# Mutating a minibinder against a Bacteroidota transcription elongation factor

The surface covered by the binder had two parts: a patch of strands and loops, where hydrophobic side chains lay beside basic ones, and a neighboring, largely polar stretch of helix. It belonged to a transcription elongation factor from Bacteroidota, possibly a single domain of that protein. The binder was a helical miniprotein of 77 residues.

Target sequence: MDKLKLKDTLIALEKHHIDEAEMKYDDFLLGNLLDKTDVIDDDDQSHHRQSIEISDQLEEQAHVHLEHFKTIQNISFTAKTVVEPGAVVSVNGRCMVIAVSKPVFTIDGRKFIGISTNAPIYKELAGKKAGESFVFNGNNFKIETVY

Starting binder: MSIFFDFLSKEEKDDLVFSLKSYFGPNPSLEEIKKLLSDVFDELVEKSEFSKKFYKELEEYEKELFYLSFYKYIQNQ

Backbone model:
Amino acid sequence: MDKLKLKDTLIALEKHHIDEAEMKYDDFLLGNLLDKTDVIDDDDQSHHRQSIEISDQLEEQAHVHLEHFKTIQNISFTAKTVVEPGAVVSVNGRCMVIAVSKPVFTIDGRKFIGISTNAPIYKELAGKKAGESFVFNGNNFKIETVY
Amino acid sequence: MSIFFDFLSKEEKDDLVFSLKSYFGPNPSLEEIKKLLSDVFDELVEKSEFSKKFYKELEEYEKELFYLSFYKYIQNQ
């Protein structure tokens, strides 16, 4: 696997989510502004409250992706032999990238799962090498590859 | 069950379950599922023909069903 393509793909995915969240936020603000200028609302308390909740969710989503973007930029994706940030770890046929939390993504038809250093499974993986085993959530796992 | 959950293959469902369990342990709560899978749902909606403004309330309903579908899927394993 080309590790530069991996880093570039992760960055592009975060940028896409940032752009998407910003676009939804702008559309939501414009819709709310138009409603306020055209209508006197006596009983729109629940719509106003829902609007605030959606705005807050969109802001939080953008903030999370901005933090992920910063984290990915600060990780070295050079080849690794030890599980650490920037490593790709194969465990029971699943590929995990040690970078940021990301449930599943695909590069060239291969599936990856993003694991941050804050994830509980990383506590068992950190510092290990290919061929080592660990137990997580009552299950036995073997590290097949690290690169 | 969510129509978006039903569109996922068994392999895709199982990969997402593995991610959930990697982050939250064997029995993630609905709130934990929401934290990890909200982006997955948004990507699935993006691929569909859902109108953002016309179907906002339906989208939020389907989103909660998506999380609940995974919660129940995990409990039945």

Nothing was tested at the bench; all structures and effects described here are computational predictions.

At each step, a script mutated the working design, meaning the best binder so far, and the variant was compared with it. Mutated positions always belong to the binder, and the residues they contact belong to the target.

## Step 1: Lys34Asn, Glu46Leu, Lys52Asn, Glu57Leu

The calculation disfavored these mutations, and the starting binder remained the working design. Glu46, in helix 3, had hydrogen-bonded to target His16, although it lay near the like-charged Glu20. Leucine removed both the charge and the bonding group. Lys34 had only grazed the target, and the other two had no steady partner. The variant could not be placed reliably, leaving the cause open.

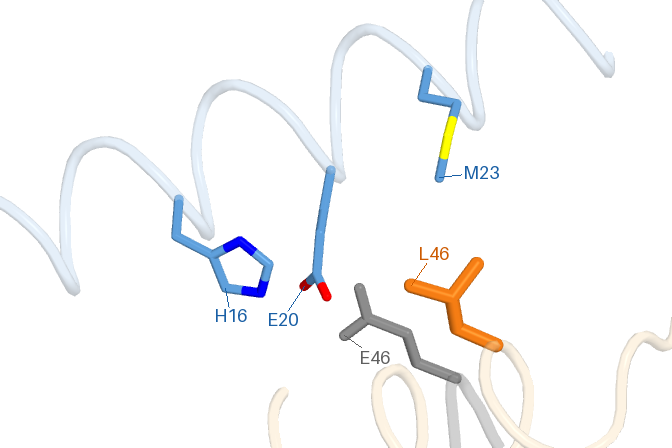
Glu46Leu beside target His16, Glu20 and Met23, with the old side chain gray, the new one orange and the target residues blue. In every panel, a dashed line is a polar contact in that particular model; the text counts only contacts that most of the models share.

## Step 2: Asp15Asn, Asp39Ala

Predicted binding was reduced. Asp15, in helix 2, had formed salt bridges with target Arg94 and Lys111, which neutral asparagine cannot do. Asp39, in helix 3, had rested on His17 and hydrogen-bonded to His65. No dependable pose emerged, but the lost charge at position 15 was a plausible cause.

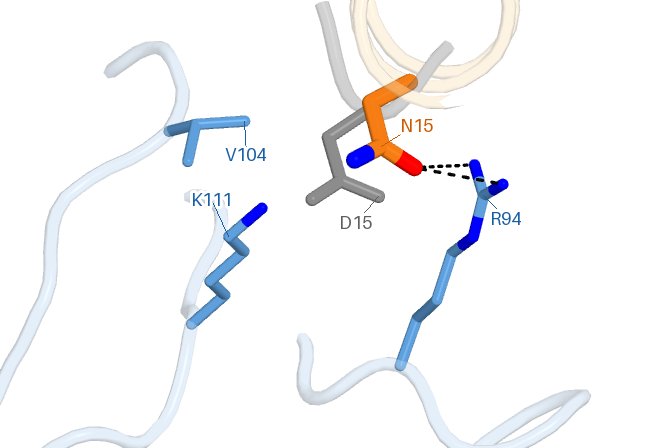
Asp15Asn with target Arg94, Val104 and Lys111.

## Step 3: Leu36Phe, Lys56Ala

This pair was predicted to destabilize the complex, whose arrangement became uncertain. Leu36, in helix 3, had packed against target Pro103, whereas Lys56 only brushed Phe28 and Ile54. A rigid aromatic ring may have fitted that loop less well than leucine.

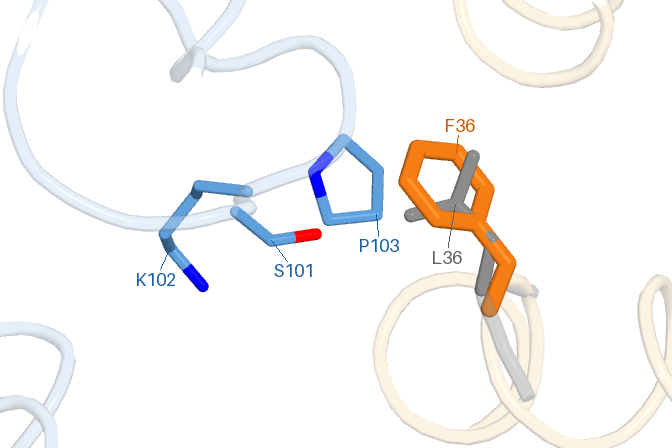
Leu36Phe beside target Ser101, Lys102 and Pro103.

## Step 4: Phe18Glu, Ser22Asn

The variant was disfavored, with no trustworthy pose. In helix 2, Phe18 had lain against target Arg94, Met96, Ile113 and Phe141, while Ser22 made a backbone-to-backbone hydrogen bond with Ile121. Placing a charge and a larger polar group on this mostly hydrophobic surface was probably costly.

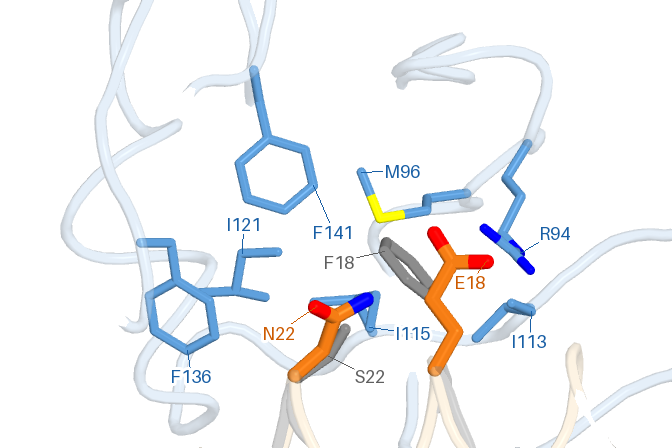
Phe18Glu and Ser22Asn, superimposed on the earlier pose, near target Arg94, Met96, Ile113 and Ile121.

## Step 5: Glu12Arg, Phe18Trp, Tyr23Phe, Asp39Val

Together these mutations reduced predicted binding. Tyr23, in helix 2, had hydrogen-bonded to target Ser116 and to the backbones of Ser101 and Ser116; phenylalanine lacks its hydroxyl. Tryptophan enlarged the ring at position 18, valine removed the polar group at 39, and Glu12 had no lasting contact. Without a reliable model of the complex, these effects could not be separated.

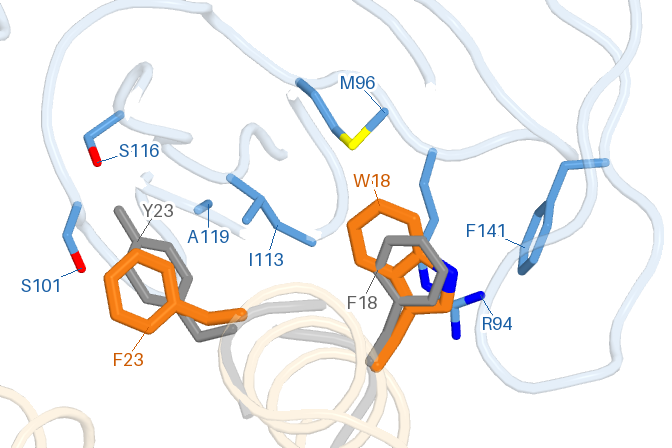
Tyr23Phe and Phe18Trp, overlaid on the earlier pose, with target Met96, Ser101, Ile113 and Ser116.

## Step 6: Lys21Gln, Asp39Glu, Glu43Lys, Glu59Asn

The calculation disfavored this set and settled on no clear pose. Binder Asp39 and Glu43 had both touched target His17, Glu43 through a hydrogen bond. Lengthening one acid and reversing the charge of the other may have upset that arrangement. Lys21 and Glu59 had made little or no contact.

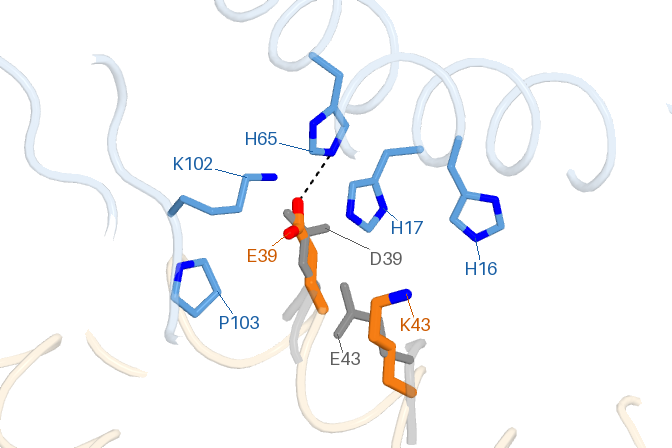
Asp39Glu and Glu43Lys near target His16, His17 and His65.

## Step 7: Asp15His, Ser19Gly

Predicted binding was reduced, and the binder's placement was uncertain. Like asparagine earlier, histidine removed the negative charge facing target Arg94 and Lys111. Ser19 had only skimmed the target, but glycine tends to loosen a helix, so either mutation could have been responsible.

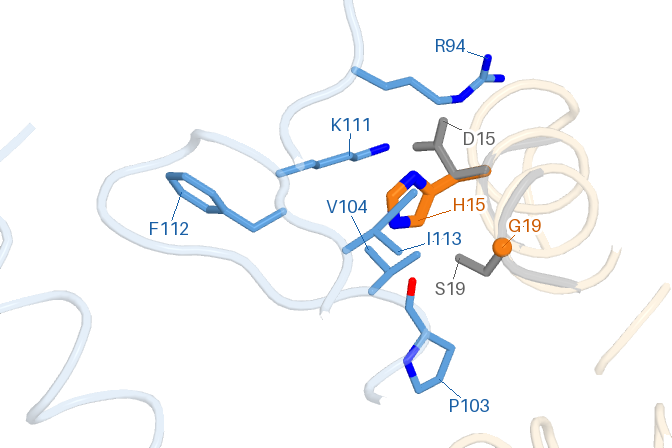
Asp15His and Ser19Gly, superimposed on the earlier pose, with target Arg94, Val104, Lys111 and Ile113.

## Step 8: Pro26Val, Val40Ser, Glu46Ile, Lys52Tyr

These mutations were predicted to destabilize the complex. Pro26, in a binder loop, had rested on target Asn137, and Val40, in helix 3, on Pro103. Serine offered less nonpolar surface, and isoleucine could not keep the bond from Glu46 to His16. Lys52 had no regular partner. With no credible pose, the cause stayed unresolved.

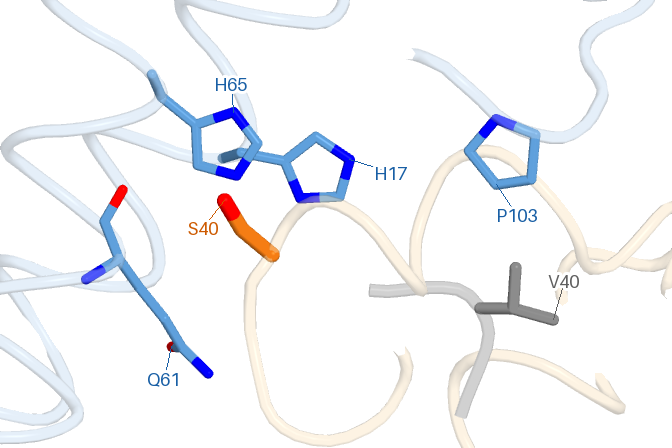
Val40Ser, overlaid on the earlier pose, near target His17, His65 and Pro103.

## Step 9: Tyr23Asn, Asp39Pro

The calculation strongly favored this pair, and the variant became the working design. Asn23 gave up tyrosine's packing on target Ala119 but stayed against Ser101 and Ile115, hydrogen-bonding to Ser101 and to the backbones of Gly114 and Ser116. A short amide, able both to donate and to accept hydrogen bonds, suits exposed backbone. Pro39 kept the contact with His17 and lost the bond to His65.

Elsewhere, binder Leu36 spread onto target Ser101 and Lys102, and binder Ser19 bonded to the Val104 backbone, while some other packing disappeared. The binder had apparently reseated itself, though neither mutation could be credited alone.

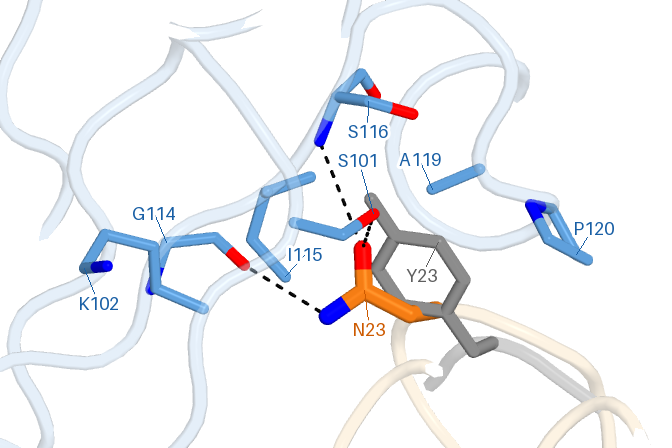
Tyr23Asn among target Ser101, Gly114, Ile115 and Ser116.

## Step 10: Phe24Tyr, Val40Gln, Glu46Ala, Glu59Asp

The variant was disfavored and set aside. Gln40 kept the packing on target Pro103, reached His17 and hydrogen-bonded to Lys102, while Ala46 removed the repulsion with Glu20. However, Glu59 in helix 5 had by now formed a salt bridge with target Lys24, which the shorter aspartate lost. Binder Asn23 also lost its bond to the Ser116 backbone. These losses may have outweighed the gains. Position 24 of the binder only grazed Pro120 with either ring.

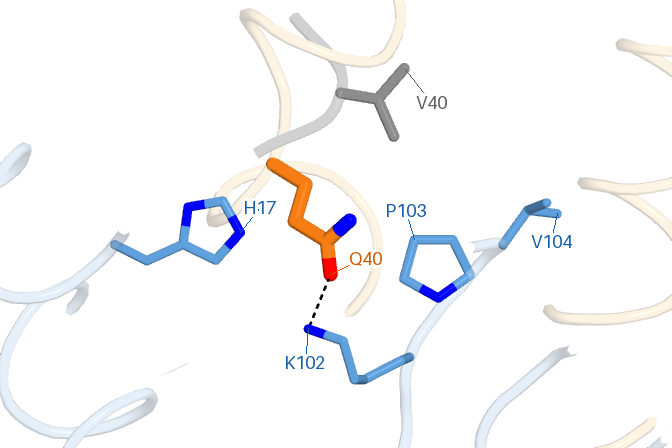
Val40Gln with target His17, Lys102 and Pro103.

## Step 11: Ser22Ala, Glu31Arg, Lys34Arg, Glu60Arg

Predicted binding was improved, and all four mutations were carried forward. Ala22 preserved the packing and backbone bond with target Ile121, neither of which needs a hydroxyl. The other three positions had lacked steady contacts. Now Arg31 formed a salt bridge with the target's Glu60, Arg34 made a backbone hydrogen bond with Gln61, and the binder's Arg60 lay against Phe28 and Ile54.

Arginine offers both a positive tip and a long packing surface. The wider coverage of the target's helical region probably helped, although no mutation was tested alone.

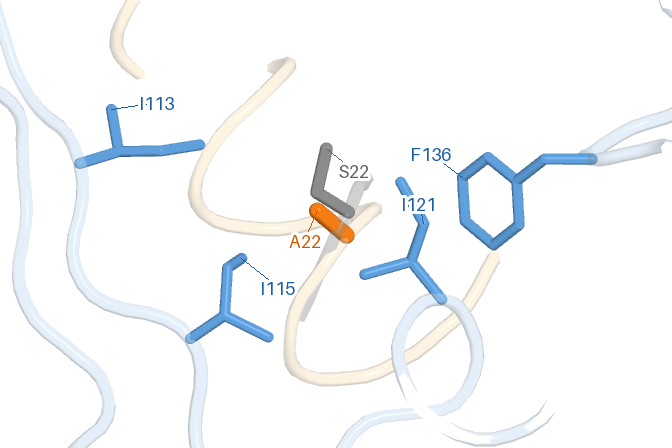
Ser22Ala near target Ile113, Ile115, Ile121 and Phe136.

## Step 12: Phe18Tyr, Leu36Arg

A large destabilization was predicted, and no convincing pose remained. Phe18 had packed on target Arg94 and Ile113, and Leu36 along Ser101, Lys102 and Pro103. Both mutations put polar groups at packing positions, one of them a positive charge near Lys102. Along with the earlier variants, this suggested narrow tolerance of size and polarity at these sites.

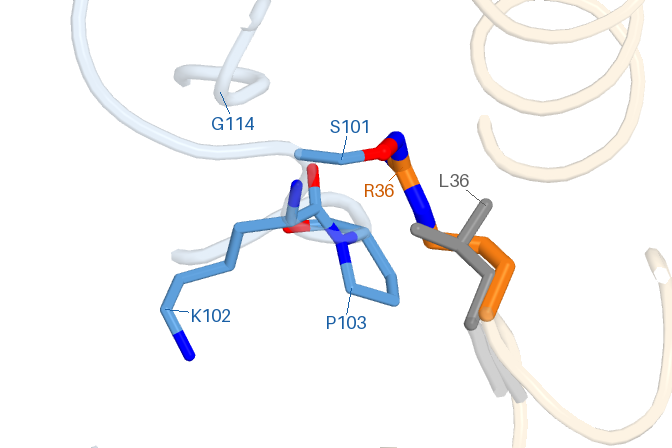
Leu36Arg beside target Ser101, Lys102, Pro103 and Gly114.

## Step 13: Asp42Thr, Glu59Ile

The calculation disfavored the pair. Asp42, in helix 3, and Glu59 had each formed a salt bridge with target Lys24, and both bridges vanished. Binder Arg60 also slipped off Phe28. Threonine relieved a repulsion with target Glu20, but leaving the lysine without these partners seemed to cost more.

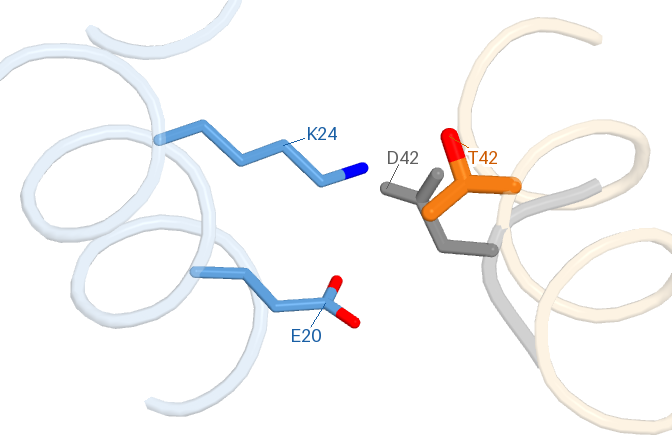
Asp42Thr with target Glu20 and Lys24.

## Step 14: Ala22Ile, Arg34Ser

Predicted binding was sharply reduced. Ile22 added packing on target Met96, Ile113, Ile115 and Phe136, yet lost the backbone hydrogen bond with Ile121. Ser34 had no steady contact, and binder Asn23 lost its bond to Ser116. The bulkier residue at 22 may have pushed the backbones apart, though the loss of Arg34 could also have mattered. Extra hydrophobic contact did not guarantee a better predicted complex.

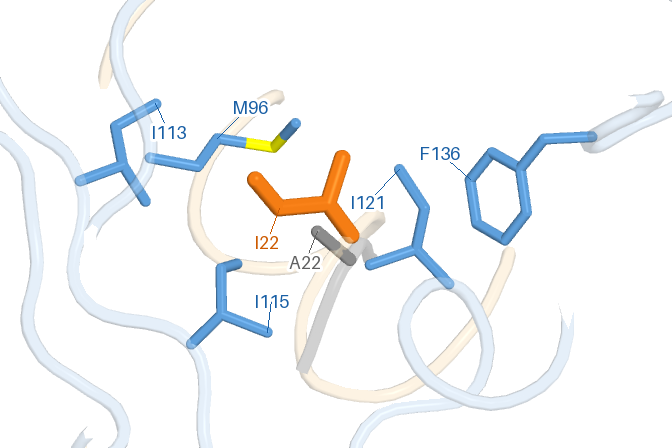
Ala22Ile among target Met96, Ile113, Ile115, Ile121 and Phe136.

## Step 15: Lys35Ile, Ser38Thr

These mutations were predicted to stabilize the complex and entered the working design. In helix 3, Ile35 kept lysine's contact with target Val64 and added a backbone hydrogen bond with Gln61. Thr38 packed on Gln61 without serine's hydrogen bond. Binder Arg34 now lay on Gln57 and formed a salt bridge with target Glu60. Isoleucine is a natural partner for valine, and the two branched side chains may have seated this helix more snugly.

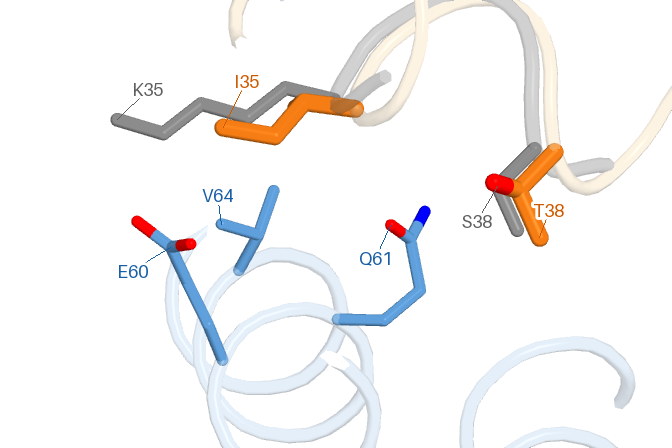
Lys35Ile and Ser38Thr facing target Glu60, Gln61 and Val64.

## Step 16: Lys21Gln, Phe24Tyr

Predicted binding was essentially unchanged, so the working design stayed as it was. Before and after, position 21 only skimmed target Phe136 and Asn137, and position 24 only brushed Ser101 and Pro120. Such peripheral sites apparently tolerated modest changes.

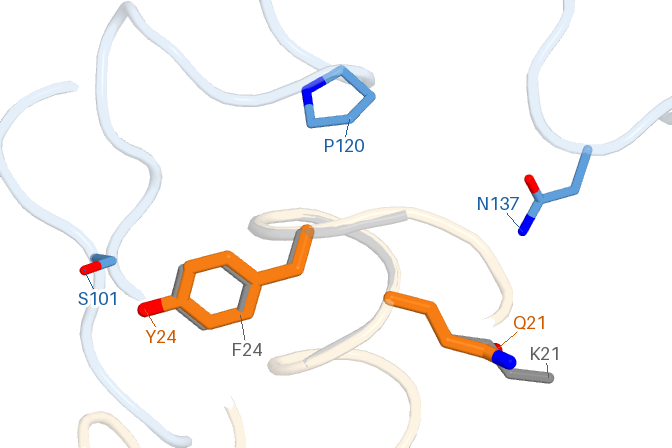
Phe24Tyr and Lys21Gln near target Ser101, Pro120 and Asn137.

## Step 17: Ser19Phe, Arg31Glu

The calculation strongly disfavored this variant. Phe19 packed on target Ser101, Lys102, Pro103 and Ile113, which serine had touched lightly at most. Meanwhile, binder Glu11 lost its salt bridge with Lys111 and binder Asn23 its bond to the Gly114 backbone, suggesting that the ring displaced helix 2. The charge reversal at 31 also removed a salt bridge with target Glu60, so the ring could not be blamed alone.

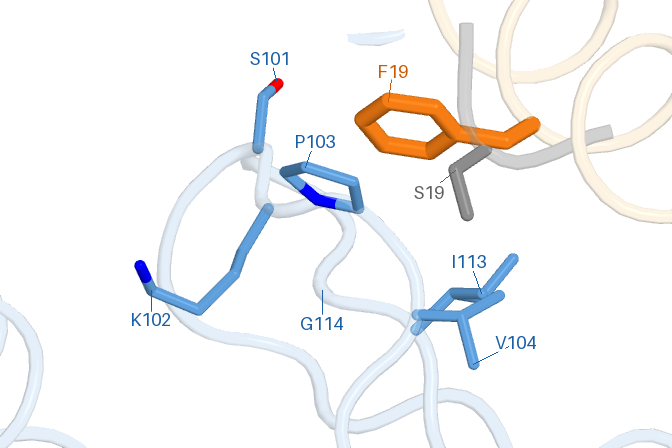
Ser19Phe against target Ser101, Lys102, Pro103 and Ile113.

## The final design

The best design overall came from step 15. It carried Ser22Ala, Tyr23Asn, Glu31Arg, Lys34Arg, Lys35Ile, Ser38Thr, Asp39Pro and Glu60Arg. Its interface was modelled with confidence, and its predicted binding was greatly improved over the start.

Final binder: MSIFFDFLSKEEKDDLVFSLKANFGPNPSLREIRILLTPVFDELVEKSEFSKKFYKELERYEKELFYLSFYKYIQNQ

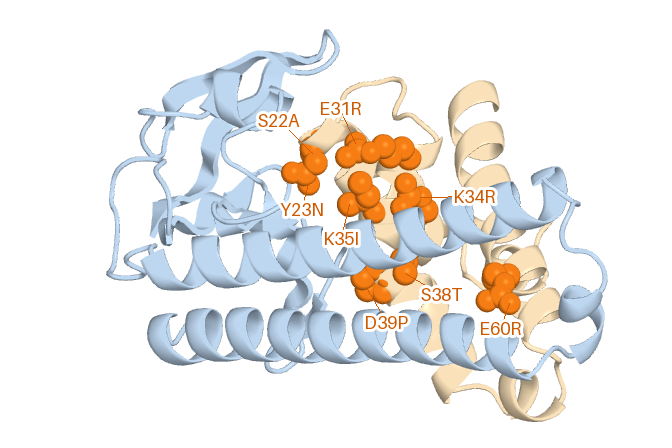
The final complex, with the target pale blue, the binder pale orange and the side chains that differ from the start as orange spheres.

## What this target wants from a binder

Since mutations always came in groups, the preferences at single positions are inferences. On the strands and loops, the predictions favored acids at binder positions 11 and 15 for target Lys111 and Arg94, and phenylalanine at 18 against Arg94, Met96 and Ile113. They favored a small residue at 22, compatible with the backbone bond to Ile121, and asparagine at 23 for the Gly114 and Ser116 backbones. Leucine at 36 and valine at 40 covered target Pro103.

On the helical region, the predictions favored arginines at binder positions 31 and 34 facing target Glu60, isoleucine at 35 on Val64, threonine at 38 on Gln61 and proline at 39 on His17. Aspartate at 42 and glutamate at 59 paired with target Lys24, and arginine at 60 covered Phe28 and Ile54.

The calculation disfavored variants that removed these salt bridges, put bulky side chains at 19 or 22, or placed larger or polar ones at 18 and 36. Added packing was not favored when it came at the expense of backbone hydrogen bonds and charge pairs.